# Reading an antibody interface, one mutant at a time

A lysine at the end of a helix, with acidic residues close by, marks this site on the Phage-Barnase-EndoU-ColicinE5/D-RelE like nuclease 3 domain-containing protein from Bacteria candidate phyla. Our binder is an antibody Fv. All structures and outcomes here are computed, and none is confirmed by experiment.

Target: MVLTMDVQIDIKEVTIEFNEEKNLLLKETRKISFDEIIEAIDKNQILDDIEHRDKKRYLQQKILVVRVKNYVYAILYVRDKKRGVIFLKTIYPSRVLTKKYIK

Starting binder: VH: QVQLVQSGAEVKKPGASVKVSCKASGYTFTNHNMNWMRQAPGQGLEWMGWINPFNGWTKYADKFQGRVTFTLDTSISTAYMELSRLRSDDTAVYYCARGDEEYGWVPAYWGQGTLVTVSS VL: DVVMTQSPLSLPVTLGQPASISCRSSQSVVSQIGKDRLHWYLQKPGQSPQLLIYKASNRASGVPDRFSGSGSGTDFTLKISRVEAEDVGVYYCMQDRHNPYTFGQGTKLEIK

The two are predicted to dock like this:
Amino acid sequence: MVLTMDVQIDIKEVTIEFNEEKNLLLKETRKISFDEIIEAIDKNQILDDIEHRDKKRYLQQKILVVRVKNYVYAILYVRDKKRGVIFLKTIYPSRVLTKKYIK
Amino acid sequence: QVQLVQSGAEVKKPGASVKVSCKASGYTFTNHNMNWMRQAPGQGLEWMGWINPFNGWTKYADKFQGRVTFTLDTSISTAYMELSRLRSDDTAVYYCARGDEEYGWVPAYWGQGTLVTVSS
Amino acid sequence: DVVMTQSPLSLPVTLGQPASISCRSSQSVVSQIGKDRLHWYLQKPGQSPQLLIYKASNRASGVPDRFSGSGSGTDFTLKISRVEAEDVGVYYCMQDRHNPYTFGQGTKLEIK
């Protein structure tokens, strides 16, 4: 995985959307919520913004790499530039990314 | 224990630049944004911006855009704020402050402040 | 810029009596996740600001429970149930929902 240090995201200029039923599921099963991720993004805890490797299945989907409570999460998202919206699809907690980006 | 120790007071003439340092200890320097604020004598607090030590991303308040630069020396866990083309109304105490995730990233740990006096 | 307006600007209080400070923002400070991004600091004489209350109503670690925050949206209140001598200083509200982050003018609390 290659770190991309190109364009800074001004998150205060975009609206973040997500599915609330998915959010509740993430809280229960992975102990992390889109709410926590959005707060971290708003306070500039984005470590990287990368392309999804499987472009055939995940066309125009990207991954935000975000730090929360000394752990690193991969957030699958899509961007709707016409509406100025970032839609968060899911959150993966990642031991591999945590080791790579923390410490 | 998180600690932010700033450089000493400075006296500058109008038109000069000043560079204030903020040495961090007690945490992993690259994991937390550093904020900069100032407080003119007898006045309230004013936010100048932040820097992310992990990726170098900065946000400057529009008022300071073009005159302020935040830099880092991660080898000594130190953040710097440089303000150029100084004017007398830049006389203030300058603070660095780190956000705290427990508090939702609001600036919670403050340096002791650095008085910068701009006078002819 | 979001203007933060505090009232009163000067607050003389008798020891042991309650105190109340108002903060009003010119725009809503509610984040995209529905949390009020309004915070309270105390700056004691000769010291750096210290965080008292974050996100409207949550006390920072080590802050006595005689301090409480309330309010939402644009109208916020800091209350001290019984003022002690160590509470002297200038109280600031601050919002970090919008850039630039902005502070109120300050409320100077003094013992009568």
């Amino acid at each position: 995985m290659v770190l991309t240090m190109d364009v800074q995201i001004d998150i205060k200029e975009v609206t973040i959307e997500f599915n609330e039923e998915k959010n509740l599921l993430l809280k229960e099963t992975r102990k992390i919520s889109f709410d926590e991720i959005i707060e971290a993004i708003d306070k500039n805890q984005i470590l990287d913004d990368i392309e999804h490797r499987d472009k055939k299945r995940y066309l125009q989907q990207k991954i935000l790499v975000v730090r929360v409570k000394n752990y690193v999460y991969a957030i699958l998202y899509v961007r709707d530039k016409k509406r100025g919206v970032i839609f968060l699809k899911t959150i993966y907690p990642s031991r591999v990314l945590t080791k790579k980006y923390i410490k | 224990q998180v600690q932010l120790v700033q450089s000493g007071a400075e006296v500058k003439k109008p038109g000069a630049s000043v560079k204030v340092s903020c040495k961090a200890s007690g945490y992993t320097f690259t994991n937390h944004n550093m904020n900069w604020m100032r407080q003119a004598p007898g006045q309230g607090l004013e936010w100048m911006g932040w820097i992310n030590p992990f990726n170098g991303w900065t946000k400057y308040a529009d008022k300071f855009q073009g005159r302020v630069t935040f830099t880092l020396d991660t080898s000594i866990s130190t953040a710097y704020m440089e303000l150029s083309r100084l004017r007398s109304d830049d006389t203030a105490v300058y603070y660095c402050a780190r956000g705290d995730e427990e508090y939702g990233w609001v600036p919670a740990y403050w340096g002791q402040g650095t008085l910068v006096t701009v006078s002819s | 810029d979001v203007v933060m307006t505090q009232s009163p600007l000067s607050l003389p209080v008798t020891l042991g009596q309650p105190a109340s400070i108002s903060c009003r923002s010119s725009q809503s400070v509610v984040s995209q996740i529905g949390k009020d991004r309004l915070h309270w600091y105390l700056q004691k004489p000769g010291q750096s600001p210290q965080l008292l209350i974050y996100k409207a109503s949550n006390r920072a670690s080590g802050v006595p429970d005689r301090f409480s925050g309330s309010g939402s949206g644009t109208d916020f209140t800091l209350k001290i149930s019984r003022v002690e001598a160590e509470d002297v200083g200038v109280y600031y509200c601050m919002q970090d929902r919008h850039n630039p982050y902005t502070f109120g003018q300050g409320t100077k609390l003094e013992i009568k």

H: and L: mark the binder's heavy and light chains, and unprefixed residues belong to the target. Numbering runs sequentially along each chain. Each mutant is built on and compared with the reference, the best design so far.

## Mutant 1

H:Asn31 rests against Arg67 and hydrogen-bonds to it through its own backbone, while H:Asn55 bonds to the Ile46 backbone. True or false: changing H:asparagine 31 to arginine and H:asparagine 55 to tyrosine boosts predicted affinity?

Result: False; predicted affinity drops sharply, and no reliable binding pose emerges. Repulsion from Arg67 or crowding by the tyrosine could be responsible.

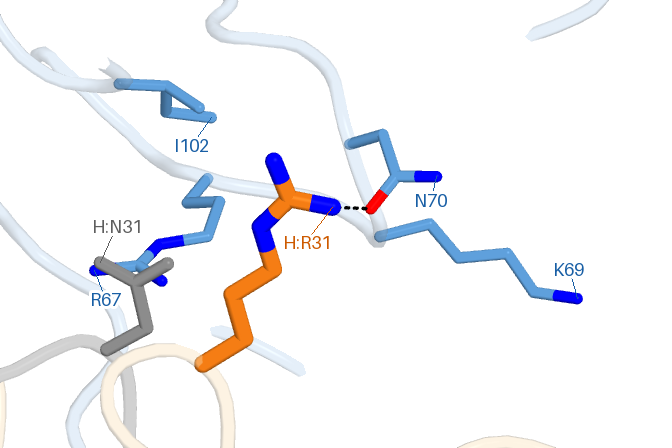
H:asparagine 31 to arginine near Arg67 and Lys69, with the old side chain gray, the new one orange and target residues blue. The close-ups each come from a single predicted structure, whose polar contacts are dashed; the description keeps to bonds found in a majority of the models.

## Mutant 2

H:Asn55 bonds to the Ile46 backbone, and H:Trp105 lies against Glu39, Lys43 and Gln45. Is modelled binding impaired by changing H:asparagine 55 to valine and H:tryptophan 105 to tyrosine?

Result: Not at all; modelled binding is enhanced, and both substitutions enter the reference. The tyrosine keeps those neighbours and adds Ala40, the valine grazes Met5, Ile46 and Leu47, and H:Glu101 loses its bond to Lys69. The smaller ring may fit the helix better, but either substitution could be responsible.

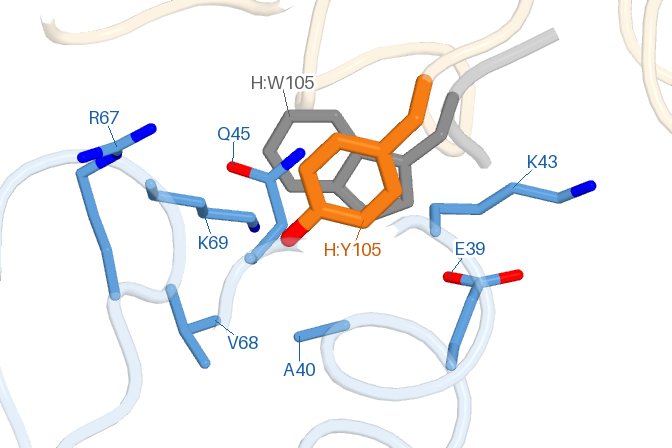
H:tryptophan 105 to tyrosine beside Glu39, Ala40, Lys43 and Gln45.

## Mutant 3

H:Gly104 only brushes Glu39 and Lys43. Would changing H:glycine 104 to glutamate be expected to raise or lower binding?

Result: Lower it, most likely. The glutamate meets Lys43 but also brings negative charge near Glu39. The binder shifts, and Glu39 loses contact with H:Tyr105 and its salt bridge to L:Arg37, which suggests repulsion.

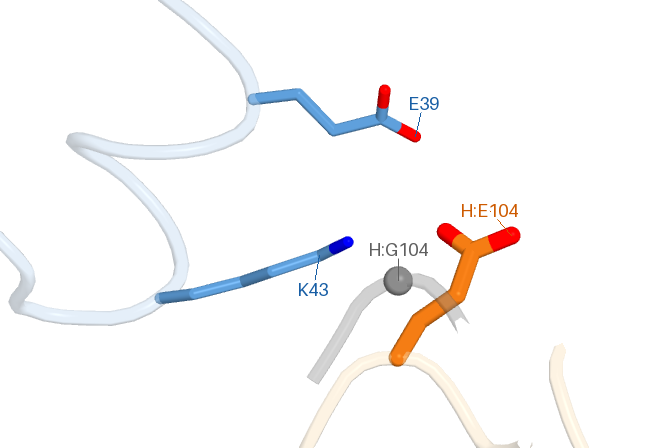
H:glycine 104 to glutamate beside Glu39 and Lys43.

## Mutant 4

L:Arg37 forms a salt bridge with Glu39 but sits near the positive Lys43. Is changing L:arginine 37 to leucine better, worse or the same for predicted binding?

Result: About the same in prediction, so the reference stands. Leucine skims Asp42 and Lys43. Losing an attraction and a repulsion together may roughly cancel out.

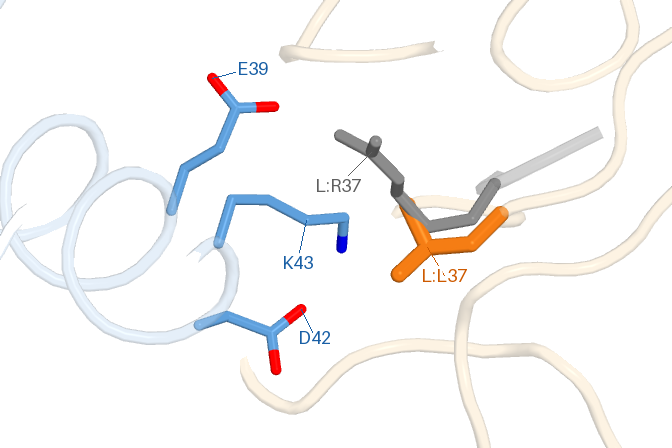
L:arginine 37 to leucine near Glu39, Asp42 and Lys43.

## Mutant 5

L:Gln32 bonds to the Ile16 backbone, and L:Asp96 holds Lys43 by a salt bridge and a backbone hydrogen bond. What would you expect from changing L:glutamine 32 to tyrosine and L:aspartate 96 to tyrosine?

Result: Expect much weaker binding. The binder cannot be placed with confidence. Lys43 loses a charge partner, and two bulky rings may be hard to accommodate.

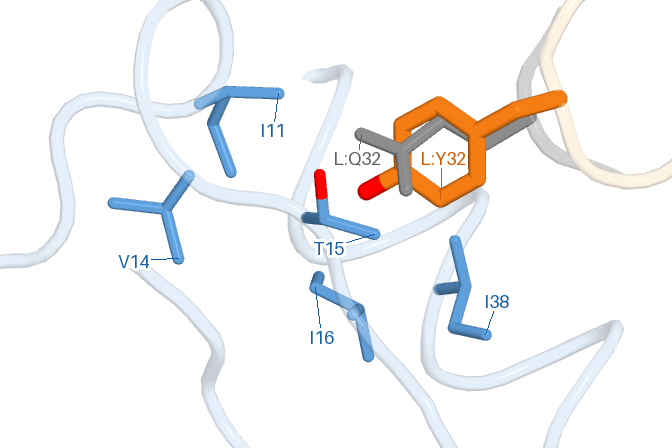
L:glutamine 32 to tyrosine, laid onto the reference pose near Ile11, Val14 and Ile16.

## Mutant 6

H:Gly99 makes no consistent contact with the target. True or false: changing H:glycine 99 to glutamate boosts predicted affinity?

Result: True, predicted affinity goes up, and this becomes the reference. The glutamate just reaches Lys43 and Gln45, while H:Thr30 gains a bond to Arg67 and H:Glu102 meets Lys69. Extra negative charge near Lys43 plausibly helps, even without a salt bridge.

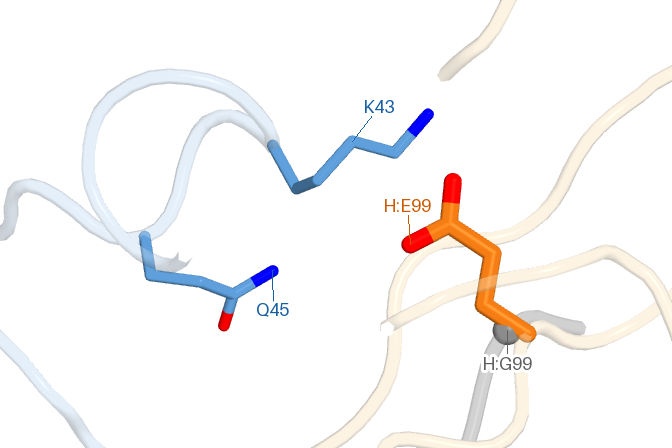
H:glycine 99 to glutamate near Lys43 and Gln45.

## Mutant 7

L:Tyr101 hydrogen-bonds to Lys43. Is modelled binding impaired by changing L:tyrosine 101 to phenylalanine?

Result: Yes, modelled binding is impaired. Phenylalanine keeps the ring but makes only glancing contact with Lys43. Since the hydroxyl is the sole difference, its hydrogen bond probably matters.

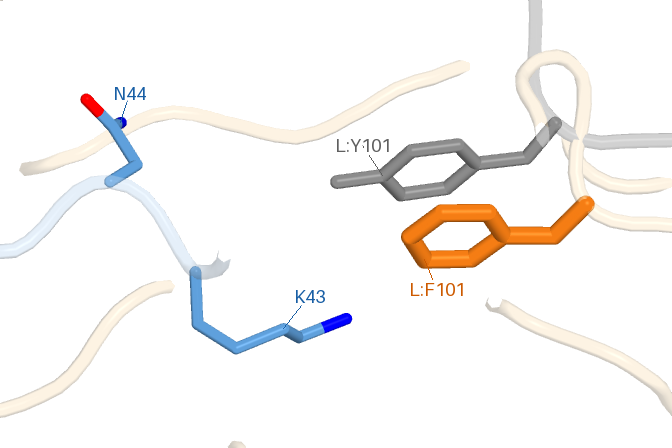
L:tyrosine 101 to phenylalanine beside Lys43 and Asn44.

## Mutant 8

H:Tyr105 covers Glu39, Ala40, Lys43 and Gln45. Would changing H:tyrosine 105 to aspartate be expected to raise or lower binding?

Result: Lower it, most likely, and by a lot. There is no dependable pose to inspect, but replacing a broad ring with a short acid presumably sacrifices packing and repels Glu39.

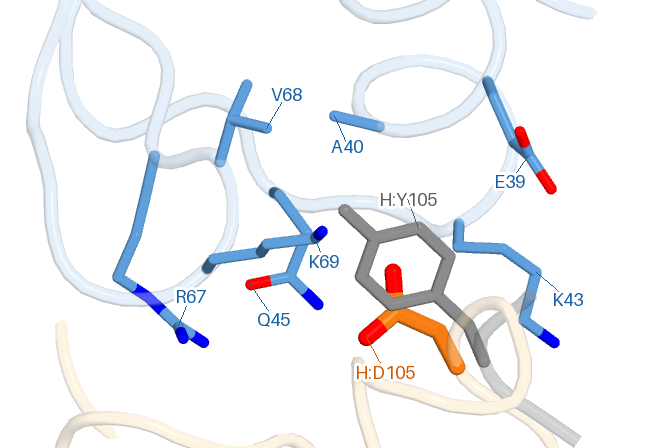
H:tyrosine 105 to aspartate, with Glu39, Ala40, Lys43 and Gln45.

## Mutant 9

H:Phe54 leans on the target's Leu47 and Tyr101. L:Gln32 touches Ile16 and bonds to the Val14 and Ile16 backbones. Is changing H:phenylalanine 54 to asparagine and L:glutamine 32 to arginine better, worse or the same for predicted binding?

Result: Better, by prediction, and both substitutions are carried forward. The asparagine stays against Leu47 and bonds to Arg67 and the Tyr101 backbone. The arginine bonds to the Ile11 and Val14 backbones, lies along Lys12 and Ile16, and forms a salt bridge with Asp42. Both add polar partners, so either may explain the gain.

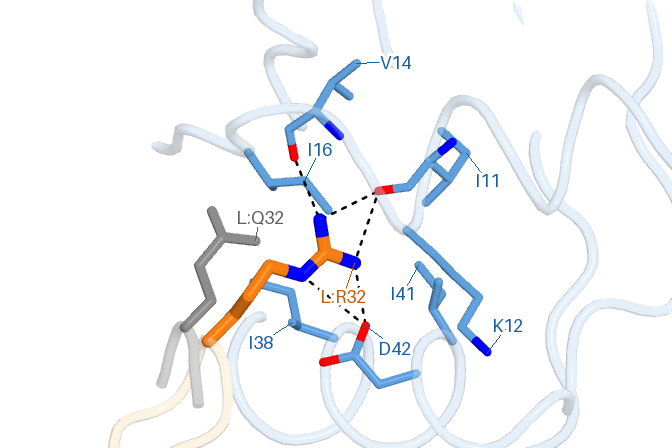
L:glutamine 32 to arginine among Ile11, Lys12, Val14, Ile16 and Asp42.

## Mutant 10

H:Asn31 touches Ile102 and bonds through its backbone to Arg67, while L:Asp96 pairs with Lys43. What would you expect from changing H:asparagine 31 to serine and L:aspartate 96 to glutamate?

Result: Expect weaker binding. Serine keeps the backbone bond and trades Ile102 for Asn70. Glutamate still pairs with Lys43, but the bridge between L:Arg37 and Glu39 disappears. The longer acid may disturb this charge network, though the serine could also contribute.

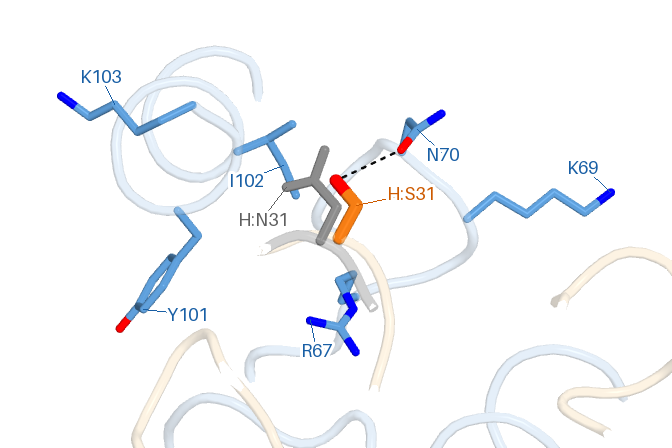
H:asparagine 31 to serine near Arg67, Asn70 and Ile102.

## Mutant 11

H:Gly104 lightly contacts Glu39 and Lys43, while L:Arg32 links Asp42 with the stretch from Ile11 to Ile16. True or false: changing H:glycine 104 to isoleucine and L:arginine 32 to tyrosine boosts predicted affinity?

Result: False; predicted affinity falls steeply. In a shifted pose, isoleucine finds no lasting contact. Tyrosine meets Ile38, Glu39 and Asp42 but lacks arginine's salt bridge and its bonds to Ile11 and Val14. Those losses, or bulk in place of glycine, may be the cause.

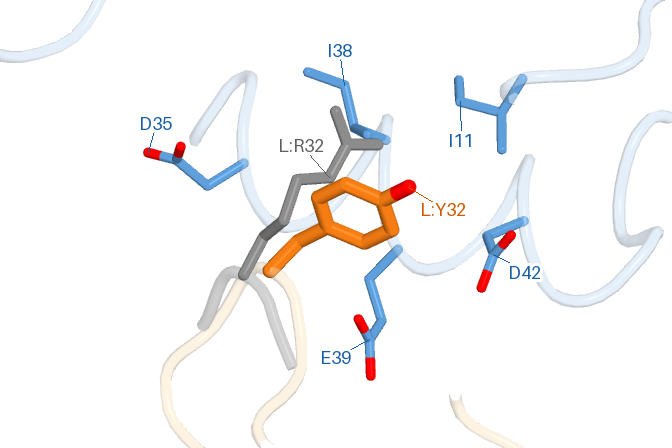
L:arginine 32 to tyrosine near Ile38, Glu39 and Asp42, with the old binder laid onto the new pose.

## Mutant 12

H:Asn33 bonds to Arg67 and the Asn44 backbone, and H:Trp57 spans Thr4, Gln8, Ile46 and Leu47. Is modelled binding impaired by changing H:asparagine 33 to tyrosine and H:tryptophan 57 to asparagine?

Result: Yes, modelled binding is badly impaired. Tyrosine keeps the Asn44 bond but loses Arg67, and the new asparagine has no steady partner. Removing tryptophan's broad surface is a plausible cost, although this pair does not isolate it.

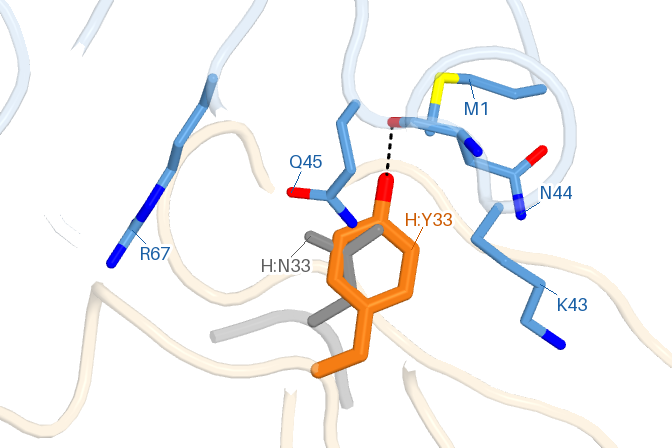
H:asparagine 33 to tyrosine beside Asn44 and Arg67.

## Mutant 13

H:Asn33 links Asn44 and Arg67, while H:Tyr105 rests on Glu39, Ala40, Lys43 and Gln45. Would changing H:asparagine 33 to aspartate and H:tyrosine 105 to phenylalanine be expected to raise or lower binding?

Result: Lower it greatly, most likely. Aspartate trades Asn44 for Gln45 and forms a salt bridge with Arg67, which loses its bond to H:Asn54. Phenylalanine retains the ring's neighbours. These contacts do not explain so large a drop.

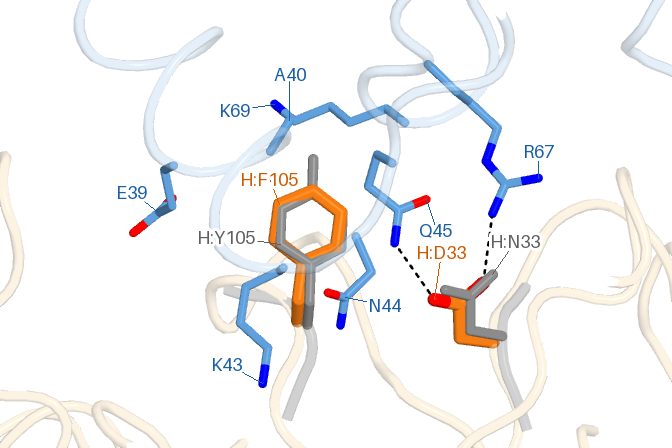
H:tyrosine 105 to phenylalanine and H:asparagine 33 to aspartate around Lys43, Gln45 and Arg67.

## Mutant 14

H:Asn31 contacts Arg67 and Ile102, and H:Asn54 contacts Leu47, Arg67 and Tyr101. Is changing H:asparagine 31 to glutamate and H:asparagine 54 to valine better, worse or the same for predicted binding?

Result: Predicted binding is about the same, and neither is kept. Glutamate preserves the backbone bond to Arg67 and touches Asn70. Valine nestles against Leu47 and Tyr101, perhaps making up for the lost hydrogen bonds.

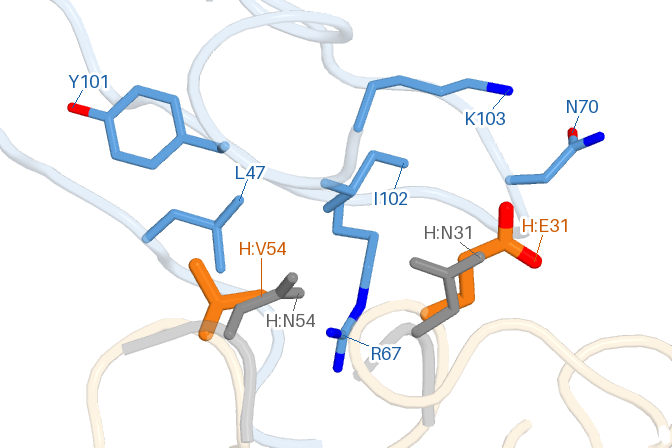
H:asparagine 31 to glutamate and H:asparagine 54 to valine near Leu47, Arg67, Asn70 and Tyr101.

## Mutant 15

H:Glu99 sits at the edge of Lys43 and Gln45, which H:Tyr105 covers along with Glu39 and Ala40. What would you expect from changing H:glutamate 99 to tyrosine and H:tyrosine 105 to tryptophan?

Result: Expect weaker binding. The new tyrosine presses on Lys43, and tryptophan extends to Val68. The added contact apparently fails to offset lost charge or crowding.

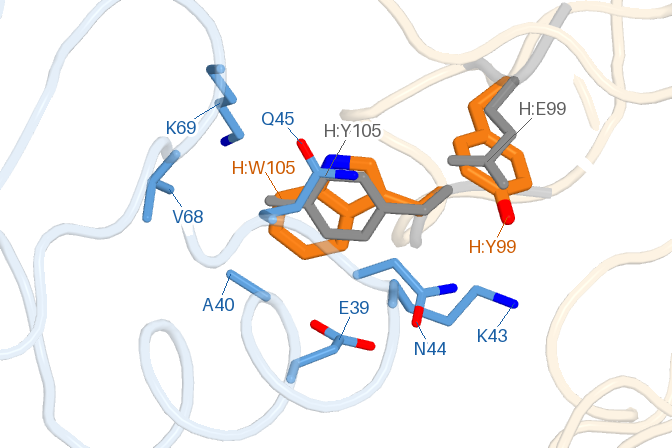
H:tyrosine 105 to tryptophan and H:glutamate 99 to tyrosine around Lys43, Gln45 and Val68.

## Mutant 16

H:Thr28 touches Lys103, and H:Trp50 touches Asn44. Is modelled binding impaired by changing H:threonine 28 to tyrosine and H:tryptophan 50 to leucine?

Result: No, modelled binding is roughly preserved, and the reference stays. Each new side chain keeps the old partner, suggesting that these positions tolerate different sizes.

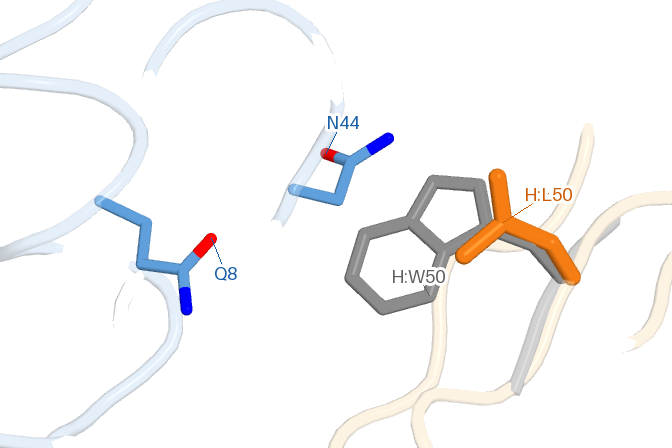
H:tryptophan 50 to leucine near Gln8 and Asn44.

## Mutant 17

The H:Thr30 backbone bonds to Arg67, while H:Asn54 engages Leu47, Arg67 and Tyr101. Would changing H:threonine 30 to tyrosine and H:asparagine 54 to serine be expected to raise or lower binding?

Result: Neither; expected binding is about level, so the reference holds. Tyrosine settles against Lys103, and serine scarcely reaches asparagine's partners. Either the lost bonds matter little or the new packing compensates.

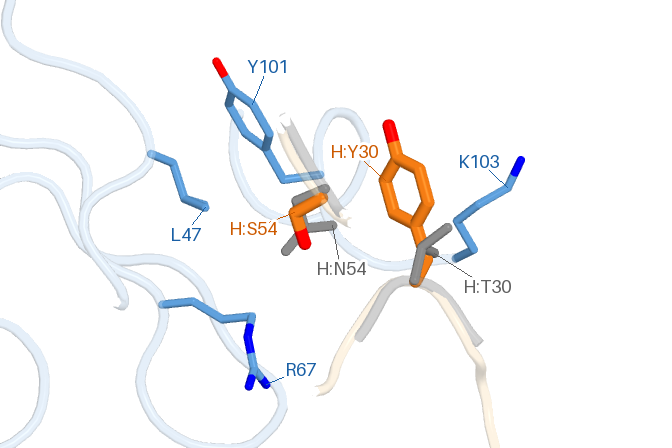
H:asparagine 54 to serine and H:threonine 30 to tyrosine near Leu47, Arg67, Tyr101 and Lys103.

## Mutant 18

H:Asn54 touches Leu47 and bonds to Arg67 and Tyr101, while H:Glu99 brushes Lys43 and Gln45. Is changing H:asparagine 54 to tryptophan and H:glutamate 99 to valine better, worse or the same for predicted binding?

Result: Worse, by prediction. Tryptophan lies against Leu47, Tyr101 and Lys103 without the hydrogen bonds, and valine makes no stable contact. As in mutant 15, removing the acid near Lys43 may hurt, but neither mutant tests that alone.

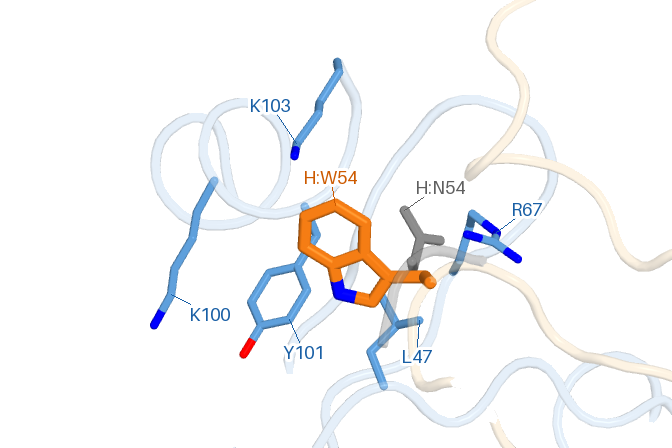
H:asparagine 54 to tryptophan among Leu47, Arg67, Tyr101 and Lys103.

## What this target wants

Mutant 9 is the best design, with predicted binding far above that of the start. It carries H:Asn54, H:Val55, H:Glu99, H:Tyr105 and L:Arg32.

Final binder: VH: QVQLVQSGAEVKKPGASVKVSCKASGYTFTNHNMNWMRQAPGQGLEWMGWINPNVGWTKYADKFQGRVTFTLDTSISTAYMELSRLRSDDTAVYYCAREDEEYGYVPAYWGQGTLVTVSS VL: DVVMTQSPLSLPVTLGQPASISCRSSQSVVSRIGKDRLHWYLQKPGQSPQLLIYKASNRASGVPDRFSGSGSGTDFTLKISRVEAEDVGVYYCMQDRHNPYTFGQGTKLEIK

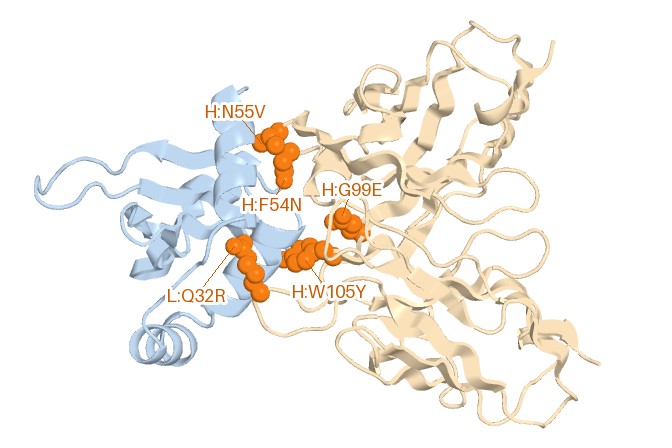
The final complex, with the target pale blue, the binder pale orange and side chains that differ from the start as orange spheres.

The predictions favor surrounding Lys43 with aspartate at L:96, glutamate at H:99, a tyrosine hydroxyl at L:101 and an aromatic ring at H:105, which is tyrosine in the best design. On the less certain evidence of paired substitutions, they also favor arginine at L:32 to reach Asp42 and exposed backbone, neutral asparagine at H:33 between Asn44 and Arg67, and tryptophan at H:57 over Ile46 and Leu47.

They allow more freedom at H:28, H:30, H:50 and L:37, and accept several small side chains at H:54. They disfavor acids at H:104 or H:105, so glycine is the safer choice at H:104. Negative charge appears useful where it can approach Lys43 while staying clear of Glu39.